User: The target is a ferrous iron transporter FeoA-like domain-containing protein from Clostridia.

Target sequence: MQALSTAAPGKVYTIKWMFGLPEVLDIIRNCQIEEGSEIRVFEKFNGGLIIGNKHKRIAISDDAAARIQV

Starting antibody Fv: VH: EVQLVESGGGLVKPGGSLRLSCAASGFNFSFSIAHWVRQTPEKRLEWVATIDPDPSDIYFPDSVKGRFTISRDNAKNSLYLQMNSLRAEDTAVYYCAREWYILNWDKFEMKQVWGQGTTVTVSS VL: DIVMTQTPLSLSVTPGQPASISCKSSQRLQKKKHTNFLNWYLQKPGQSPQLLIYYAKYRASGVPDRFSGSGSGTDFTLKISRVEAEDVGVYYCMQDVEYPLTFGGGTKVEIK

Here is the predicted structure of the unmutated complex.
């Protein structure tokens, strides 16, 4: 288990758990980015990463990614 | 500065074809969802097409399905709409739009940018 | 298809006064507990539409806090607490819950 902020680009991870404000987490879960789902890390940039699934891409900061365990 | 510029509009007869282009600058839009939305002479807004980032799933309303095609060229940061078998009711200003999502700290944001539009007139 | 109905069709507002615009959908715009997939746009004269409010209540970046959205399910409201001259234009609601994506007919806001 590792923080999403330490994930490698090009790899697929399964989300174990997420922290955050409930309404923000509900929006992300509605994008099918939720506990037990697979996500792909598409690239890393200075300060964050691009994650997603088949349909959605989210630019996520390192701070927010640190609250997601994979 | 993030900008979208549409081109390719014009006057065309019913049954004809046009290809619209949307050039994006100031941002790498390879992660964005892209849309075409048109505004009729009556000022109604109508969604015309959506293409997802990758894999590029594509969506159309029944009114244009089978007649319109959408594509993107991420290397050129460009979006295209091929319109075939045009009808009078396709007369509109065509806008391209891009949307993407940001999660920073505990703040979720939806971002959108729209172009200025290109006019398509379908008339005998 | 989800039909989006806006009322009123037009508003004439004295500067500094509040304005309220209603949008009703033919089906629920809420898929999960907390998210309503309704957006509001402003099209100023001679401009393209711009996003004001997404998911019923969240202001887009750069949108002044005099704009607020509310509602859930099928009934939604956009409020402008104090209308300013730059708020003139046509306001549209749009549902993003299912394809085809559909817009309301628009509400024209003018200063009298």
């Amino acid at each position: 288990m590792q923080a999403l902020s330490t994930a490698a680009p090009g790899k697929v991870y399964t989300i174990k758990w997420m922290f955050g404000l409930p309404e923000v987490l509900d929006i992300i879960r509605n994008c099918q980015i939720e506990e037990g789902s697979e996500i792909r890390v598409f690239e890393k940039f200075n300060g964050g990463l691009i994650i997603g699934n088949k349909h959605k891409r989210i630019a996520i900061s390192d701070d927010a990614a640190a609250r997601i365990q994979v | 500065e993030v900008q979208l510029v549409e081109s390719g509009g014009g006057l065309v007869k019913p049954g004809g074809s046009l290809r619209l282009s949307c050039a994006a600058s100031g941002f790498n839009f390879s992660f964005s969802i892209a849309h075409w939305v048109r505004q009729t002479p009556e000022k109604r807004l109508e969604w015309v097409a959506t293409i997802d980032p990758d894999p590029s799933d594509i969506y159309f309303p029944d009114s244009v399905k089978g007649r319109f095609t959408i594509s993107r060229d991420n290397a050129k940061n460009s979006l295209y709409l091929q319109m075939n078998s045009l009808r009078a009711e396709d007369t509109a200003v065509y806008y391209c739009a891009r949307e993407w999502y940001i999660l920073n700290w505990d703040k979720f944001e939806m971002k959108q940018v729209w172009g200025q539009g290109t006019t398509v007139t379908v008339s005998s | 298809d989800i039909v989006m109905t806006q009322t009123p069709l037009s508003l004439s507002v004295t500067p500094g006064q509040p304005a309220s615009i209603s949008c009703k959908s033919s089906q629920r715009l809420q898929k999960k507990k907390h998210t309503n997939f309704l957006n509001w746009y402003l099209q100023k004269p001679g401009q393209s539409p711009q996003l004001l409010i997404y998911y019923a209540k969240y202001r887009a970046s750069g949108v002044p806090d005099r704009f607020s959205g509310s509602g859930s399910g099928t009934d939604f409201t956009l409020k402008i607490s104090r209308v300013e001259a730059e708020d003139v234009g046509v306001y549209y609601c749009m549902q993003d819950v299912e394809y085809p994506l559909t817009f309301g007919g628009g509400t024209k806001v003018e200063i009298k």

All structures and binding effects here are computed rather than measured.

The first round is L:K33Y (H: and L: mark the antibody chains, each numbered sequentially, and target residues have no prefix). L:Lys33 has no stable contact with the target. What does tyrosine do?

Reply: The mutation is predicted to be beneficial and enters the template, the best design so far. L:Tyr33 lies against Asp26, Arg29 and Asn30 on a target helix and hydrogen-bonds to Glu34. Its ring probably covers the helix surface better than a flexible lysine can.

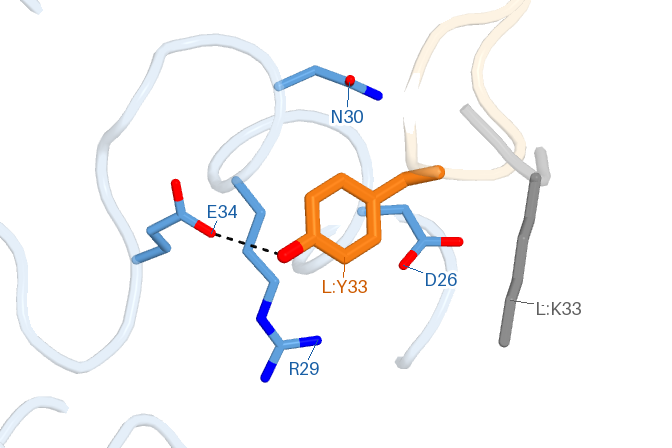
L:K33Y beside Asp26, Arg29, Asn30 and Glu34, with the old side chain gray, the new one orange and target residues blue. Here and below, any dashes link polar atoms that lie close in one sampled model; only those that persist from model to model count as bonds in the text.

User: H:Glu99 also lacks a lasting contact. How does H:E99D fare?

Reply: It is predicted to be neutral, so the template stays. Aspartate keeps the charge and likewise finds no partner on the target.

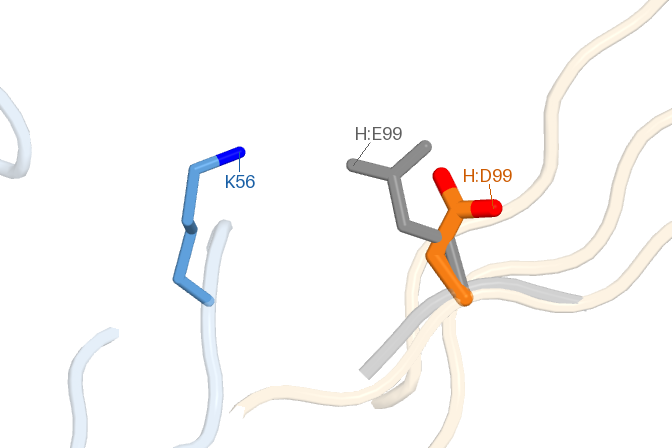
H:E99D, shown with target Lys56.

User: What about H:N104F? The asparagine hydrogen-bonds to Ser61.

Reply: This variant is superior by the score and becomes the template. H:Phe104 rests against Ser61. Nearby, H:Ile102 gains contact with Ala59 and the H:Leu103 backbone adds a hydrogen bond to Ser61, while H:Phe31 loses Glu43. The benefit may come from the heavy-chain CDR3 loop settling closer along the target strand.

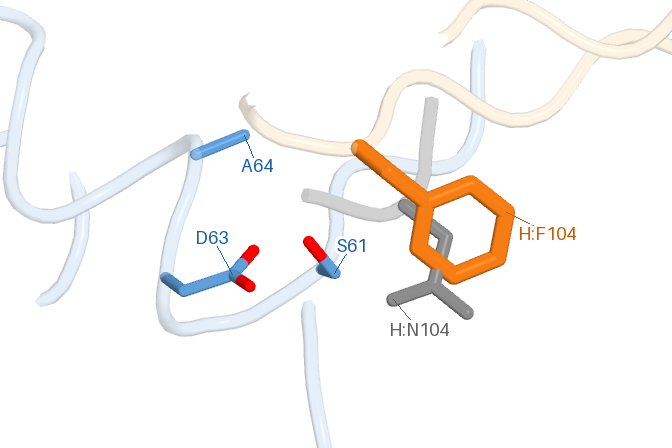
H:N104F with target Ser61, Asp63 and Ala64.

User: The next round combines H:S30I, H:I33V, H:F108Y and L:Y55W. H:Ser30 grazes Arg57, H:Ile33 meets Lys56, H:Phe108 covers Ile27 and Ile28, and L:Tyr55 leans on Ile27. What happens?

Reply: The combination scores far below the template and is dropped. Neither H:Ile30 nor H:Val33 holds a target contact. H:Tyr108 keeps both isoleucines and adds Ile58, and L:Trp55 stays on Ile27. Burying a hydroxyl among hydrophobic side chains could be costly, as could losing the Lys56 contact, but no mutation can be blamed individually.

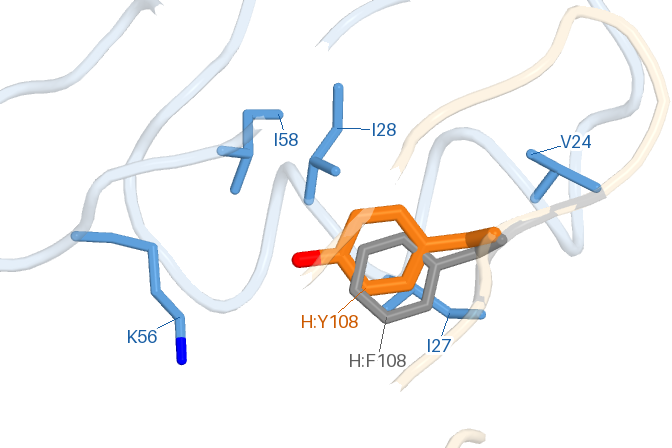
H:F108Y with target Val24, Ile27, Ile28 and Ile58.

User: Consider H:D52G, H:F104N, H:W105G and L:H34R together. H:Asp52 brushes Lys54 and His55, H:Phe104 sits on Ser61, H:Trp105 lies over Asp63, Ala64 and Arg67, and L:His34 just reaches Asp26.

Reply: This set scores above the template and replaces it. L:Arg34 forms a salt bridge with Asp26, the H:Gly105 backbone hydrogen-bonds to Ser61, and the restored H:Asn104 only skims Ser61 and Asp63. H:Gly52 still brushes Lys54 and His55, while H:Pro53 gains His55 and Lys56 and H:Asp54 gains Lys54. The extra H:Ile102 and H:Leu103 contacts that came with H:Phe104 disappear.

The new charge pair and the backbone freedom of glycine plausibly outweigh the lost aromatic packing, though the credit belongs to the whole set.

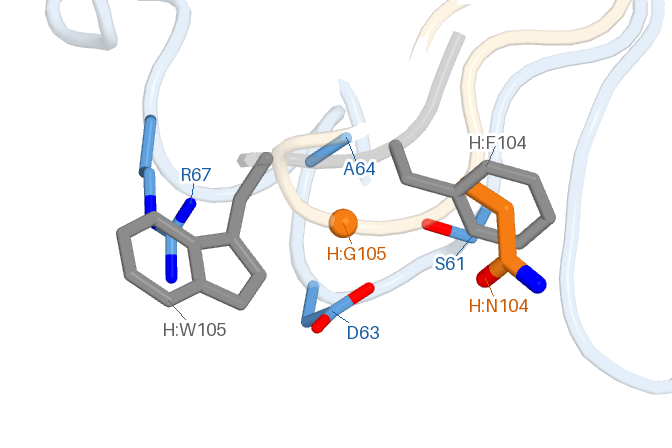
H:W105G and H:F104N with target Ser61, Asp63, Ala64 and Arg67.

User: H:Ile102 now makes only glancing contact with Ile58 and Ala59. What does H:I102V do?

Reply: It scores level with the template and is not kept. Valine touches the same residues just as lightly, which suggests that isoleucine's extra carbon contributes little.

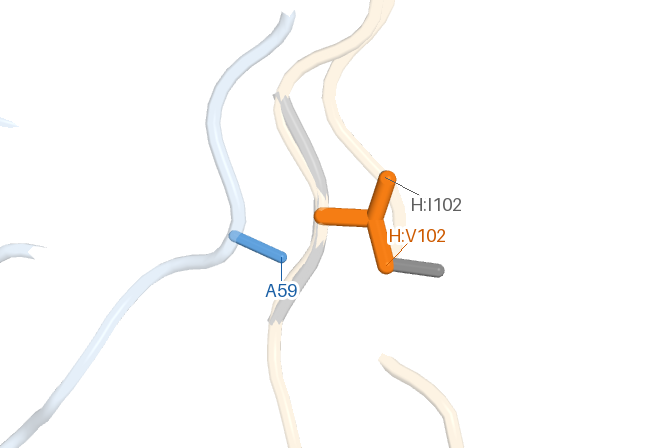
H:I102V with target Ala59.

User: How about H:F31L, H:L103F, L:T35L and L:F37H? H:Phe31 contacts Ile50, Arg57 and Ala59. H:Leu103 nestles among Ile28, Ile60 and Ala64, pairing its backbone with those of Ala59 and Ser61. L:Thr35 touches Ile27 and hydrogen-bonds to Asn30, on which L:Phe37 rests.

Reply: Together they are predicted to be neutral, and the template stands. H:Phe103 keeps the backbone pairing and contacts Val24, Ile27, Ile28, Ile58 and Ile60. H:Leu31 retains only Ile50, L:Leu35 meets Asp26, Ile27 and Asn30 without the hydrogen bond, and L:His37 hardly reaches Asn30. Among other shifts, H:Tyr101 trades Lys56 and Ile58 for Ile27. The hydrophobic patch seems to accept a ring, although gains and losses may be cancelling.

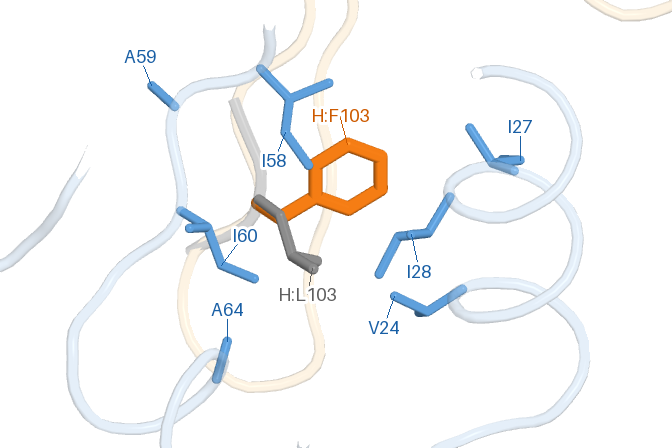
H:L103F with target Val24, Ile27, Ile28, Ile58, Ile60 and Ala64.

User: And H:F31Q alone, replacing the ring that lies on Ile50, Arg57 and Ala59?

Reply: The score is essentially unchanged, so phenylalanine stays. H:Gln31 keeps Ile50 and hydrogen-bonds to Arg57, while H:Pro53 loses Lys56. The polar bond may make up for the reduced packing.

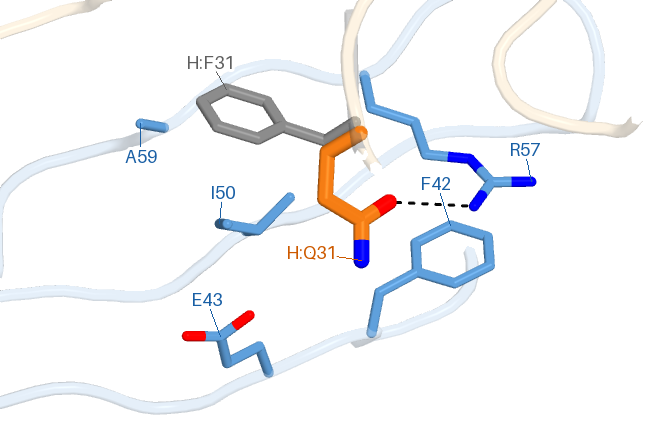
H:F31Q with target Ile50, Arg57 and Ala59.

User: L:Phe37 rests on Asn30. What comes of L:F37W?

Reply: The prediction is neutral, and the mutation is left out. Tryptophan also lies on Asn30, and its larger ring apparently finds nothing more to engage.

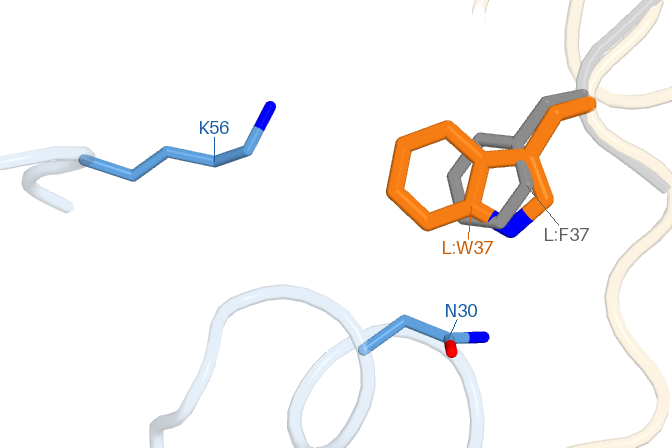
L:F37W with target Asn30 and Lys56.

User: Next is L:Y33W. The tyrosine covers Asp26, Arg29 and Asn30 and hydrogen-bonds to Glu34.

Reply: This variant scores on a par with the template, which keeps tyrosine. L:Trp33 covers the same helix residues, and a backbone hydrogen bond to Asn30 replaces the bond to Glu34. An aromatic face probably matters more here than that particular bond.

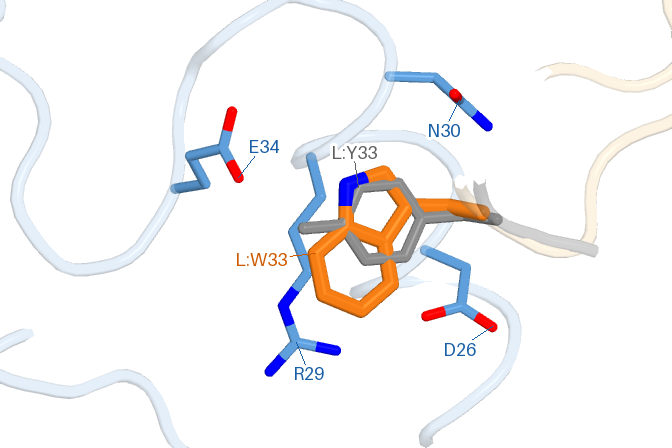
L:Y33W with target Asp26, Arg29, Asn30 and Glu34.

User: L:Tyr58 hydrogen-bonds to Glu23 and touches Ile27. How does L:Y58Q compare?

Reply: It is neither superior nor inferior by the score, and is not adopted. Glutamine preserves the bond to Glu23 but gives up Ile27, and H:Phe108 loses Ile28. The ring therefore looks dispensable.

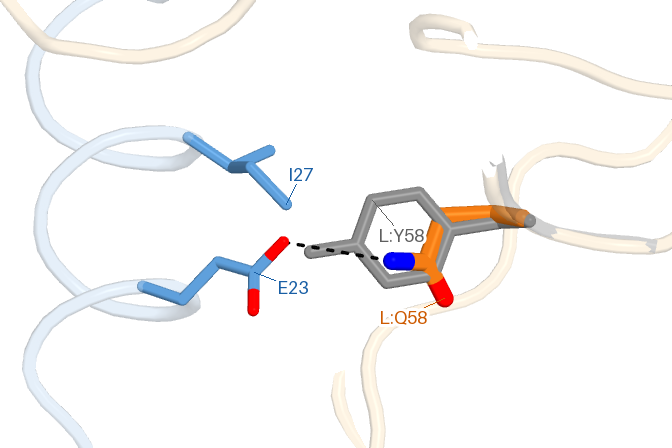
L:Y58Q with target Glu23 and Ile27.

User: Another round joins H:F31I, L:K31Y, L:F37N and L:K57S. H:Phe31 lies on Ile50, Arg57 and Ala59, L:Lys31 grazes Asn30, L:Phe37 rests on it, and L:Lys57 forms a salt bridge with Glu23. What is the result?

Reply: The variant is inferior by the score and is set aside. H:Ile31 contacts Phe42, Glu43 and Ile50, with a backbone hydrogen bond to Arg57. L:Tyr31 meets Asn30 and Gln32, L:Asn37 hydrogen-bonds to Asn30, and L:Ser57 loses hold of the target. Elsewhere, H:Asn28 bonds to Glu43 and H:Ile33 gains His55 and Arg57, but H:Pro53 leaves His55 and Lys56, and H:Asp54 leaves Lys54.

The lost salt bridge and the shift around the target's Lys54 to Lys56 loop may outweigh the new contacts, though this round cannot separate the causes.

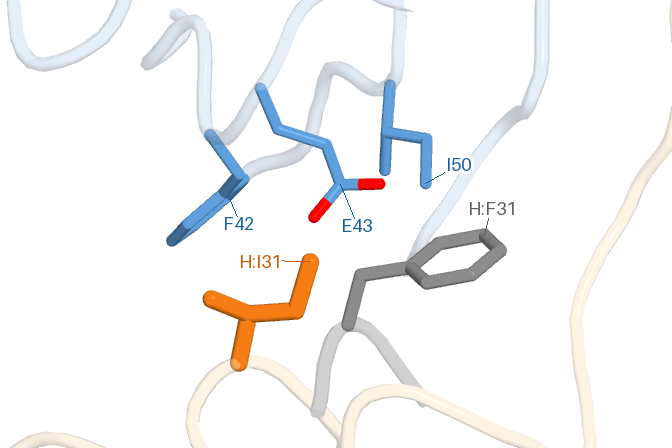
H:F31I with target Phe42, Glu43 and Ile50, the old binder overlaid on the new pose.

User: What of H:P53A, L:Y33F, L:T35V and L:Y58I? H:Pro53 contacts His55, Lys56 and Arg57. L:Tyr33, L:Thr35 and L:Tyr58 line the helix, hydrogen-bonding to Glu34, Asn30 and Glu23 respectively.

Reply: The set is predicted to be neutral, leaving the template as it is. H:Ala53 keeps only Arg57. L:Phe33 covers Asp26, Arg29, Asn30 and Glu34, L:Val35 meets Asp26, Ile27 and Asn30, and L:Ile58 skims Ile27. Those hydrogen bonds vanish, as does the L:Lys57 salt bridge, so packing seems able to sustain this side of the interface. It also suggests that losing the bridge does not alone explain the previous round.

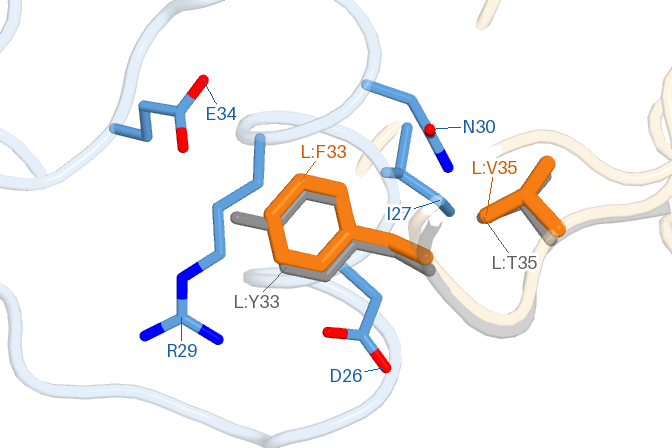
L:Y33F and L:T35V with target Asp26, Ile27, Arg29, Asn30 and Glu34.

User: L:Tyr55 leans on Ile27. What does L:Y55M give?

Reply: It scores about the same, and tyrosine is retained. Methionine also contacts Ile27, so a nonpolar surface appears sufficient.

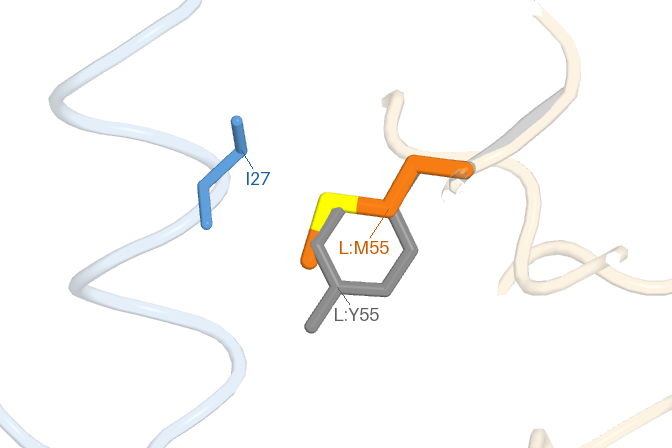
L:Y55M with target Ile27.

User: H:Asp54 sits against Lys54. How does H:D54E do?

Reply: This mutation is predicted to be neutral and is not carried forward. Glutamate stays against Lys54, while H:Asp57 loses its contact with that lysine. With the charge unchanged, extra length seems to offer nothing.

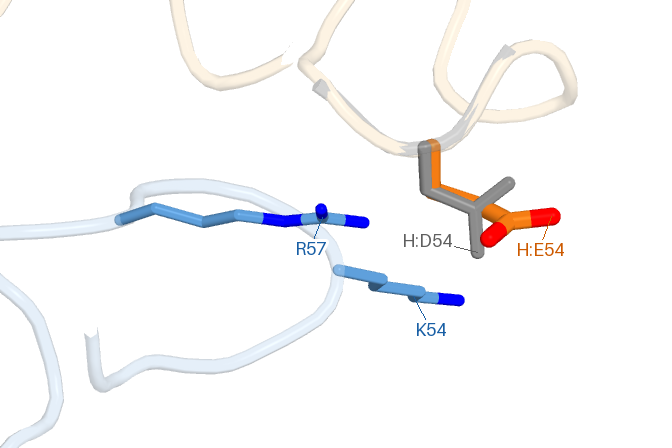
H:D54E with target Lys54 and Arg57.

User: And H:L103G? The leucine sits among Ile28, Ile60 and Ala64, with backbone bonds to Ala59 and Ser61.

Reply: It is predicted to be strongly deleterious, so leucine stays. Glycine keeps the backbone bonds but loses all the side-chain packing. H:Asn104 gains a hydrogen bond to Ser61 and H:Phe108 reaches Ile58, without making up the difference. The likely cost is an unfilled hydrophobic patch, perhaps along with a floppier loop.

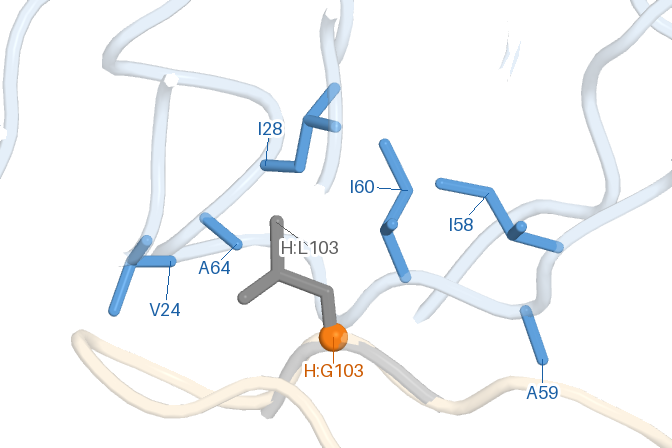
H:L103G with target Ile28, Ala59, Ile60 and Ala64.

User: Which design is best overall?

Reply: The template from the fifth round is best, scoring far above the start with a confidently predicted interface. It carries L:K33Y, L:H34R, H:D52G and H:W105G, with H:Asn104 back as it began.

Its sequence is: VH: EVQLVESGGGLVKPGGSLRLSCAASGFNFSFSIAHWVRQTPEKRLEWVATIGPDPSDIYFPDSVKGRFTISRDNAKNSLYLQMNSLRAEDTAVYYCAREWYILNGDKFEMKQVWGQGTTVTVSS VL: DIVMTQTPLSLSVTPGQPASISCKSSQRLQKKYRTNFLNWYLQKPGQSPQLLIYYAKYRASGVPDRFSGSGSGTDFTLKISRVEAEDVGVYYCMQDVEYPLTFGGGTKVEIK

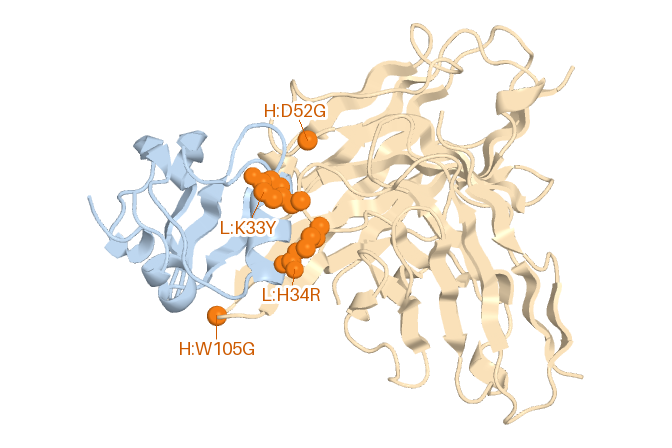
The whole final complex, with the target pale blue, the binder pale orange and side chains that differ from the start as orange spheres.

User: What does this target want from a binder?

Reply: The predictions favor a heavy-chain CDR3 that pairs its backbone with the target strand at Ala59 and Ser61, through H:Tyr101 and H:Leu103, while filling the adjacent hydrophobic patch. H:103 needs a substantial nonpolar side chain such as leucine, with phenylalanine tolerated in one combination. In the best model, H:Phe108 covers Ile27 and Ile28, H:Asp106 forms a salt bridge with Arg67, and the heavy-chain CDR2 lies against the Lys54 to Lys56 loop.

On the helix from Asp26 to Asn30, the predictions favor an aromatic residue at L:33. Arginine at L:34, facing Asp26, is favored as part of a set with glycines at H:52 and H:105 and asparagine at H:104. H:31, L:37, L:55 and L:58 each accept a substitute that preserves some contact, and conservative changes at H:54, H:99 and H:102 bring no predicted gain.

The clearest thing to avoid is removing the H:103 side chain, since backbone bonds alone appear insufficient. The predictions also disfavor the set that adds a hydroxyl at H:108 while shortening H:Ile33, and the set that costs the heavy-chain CDR2 contacts with the target loop, though neither isolates a culprit.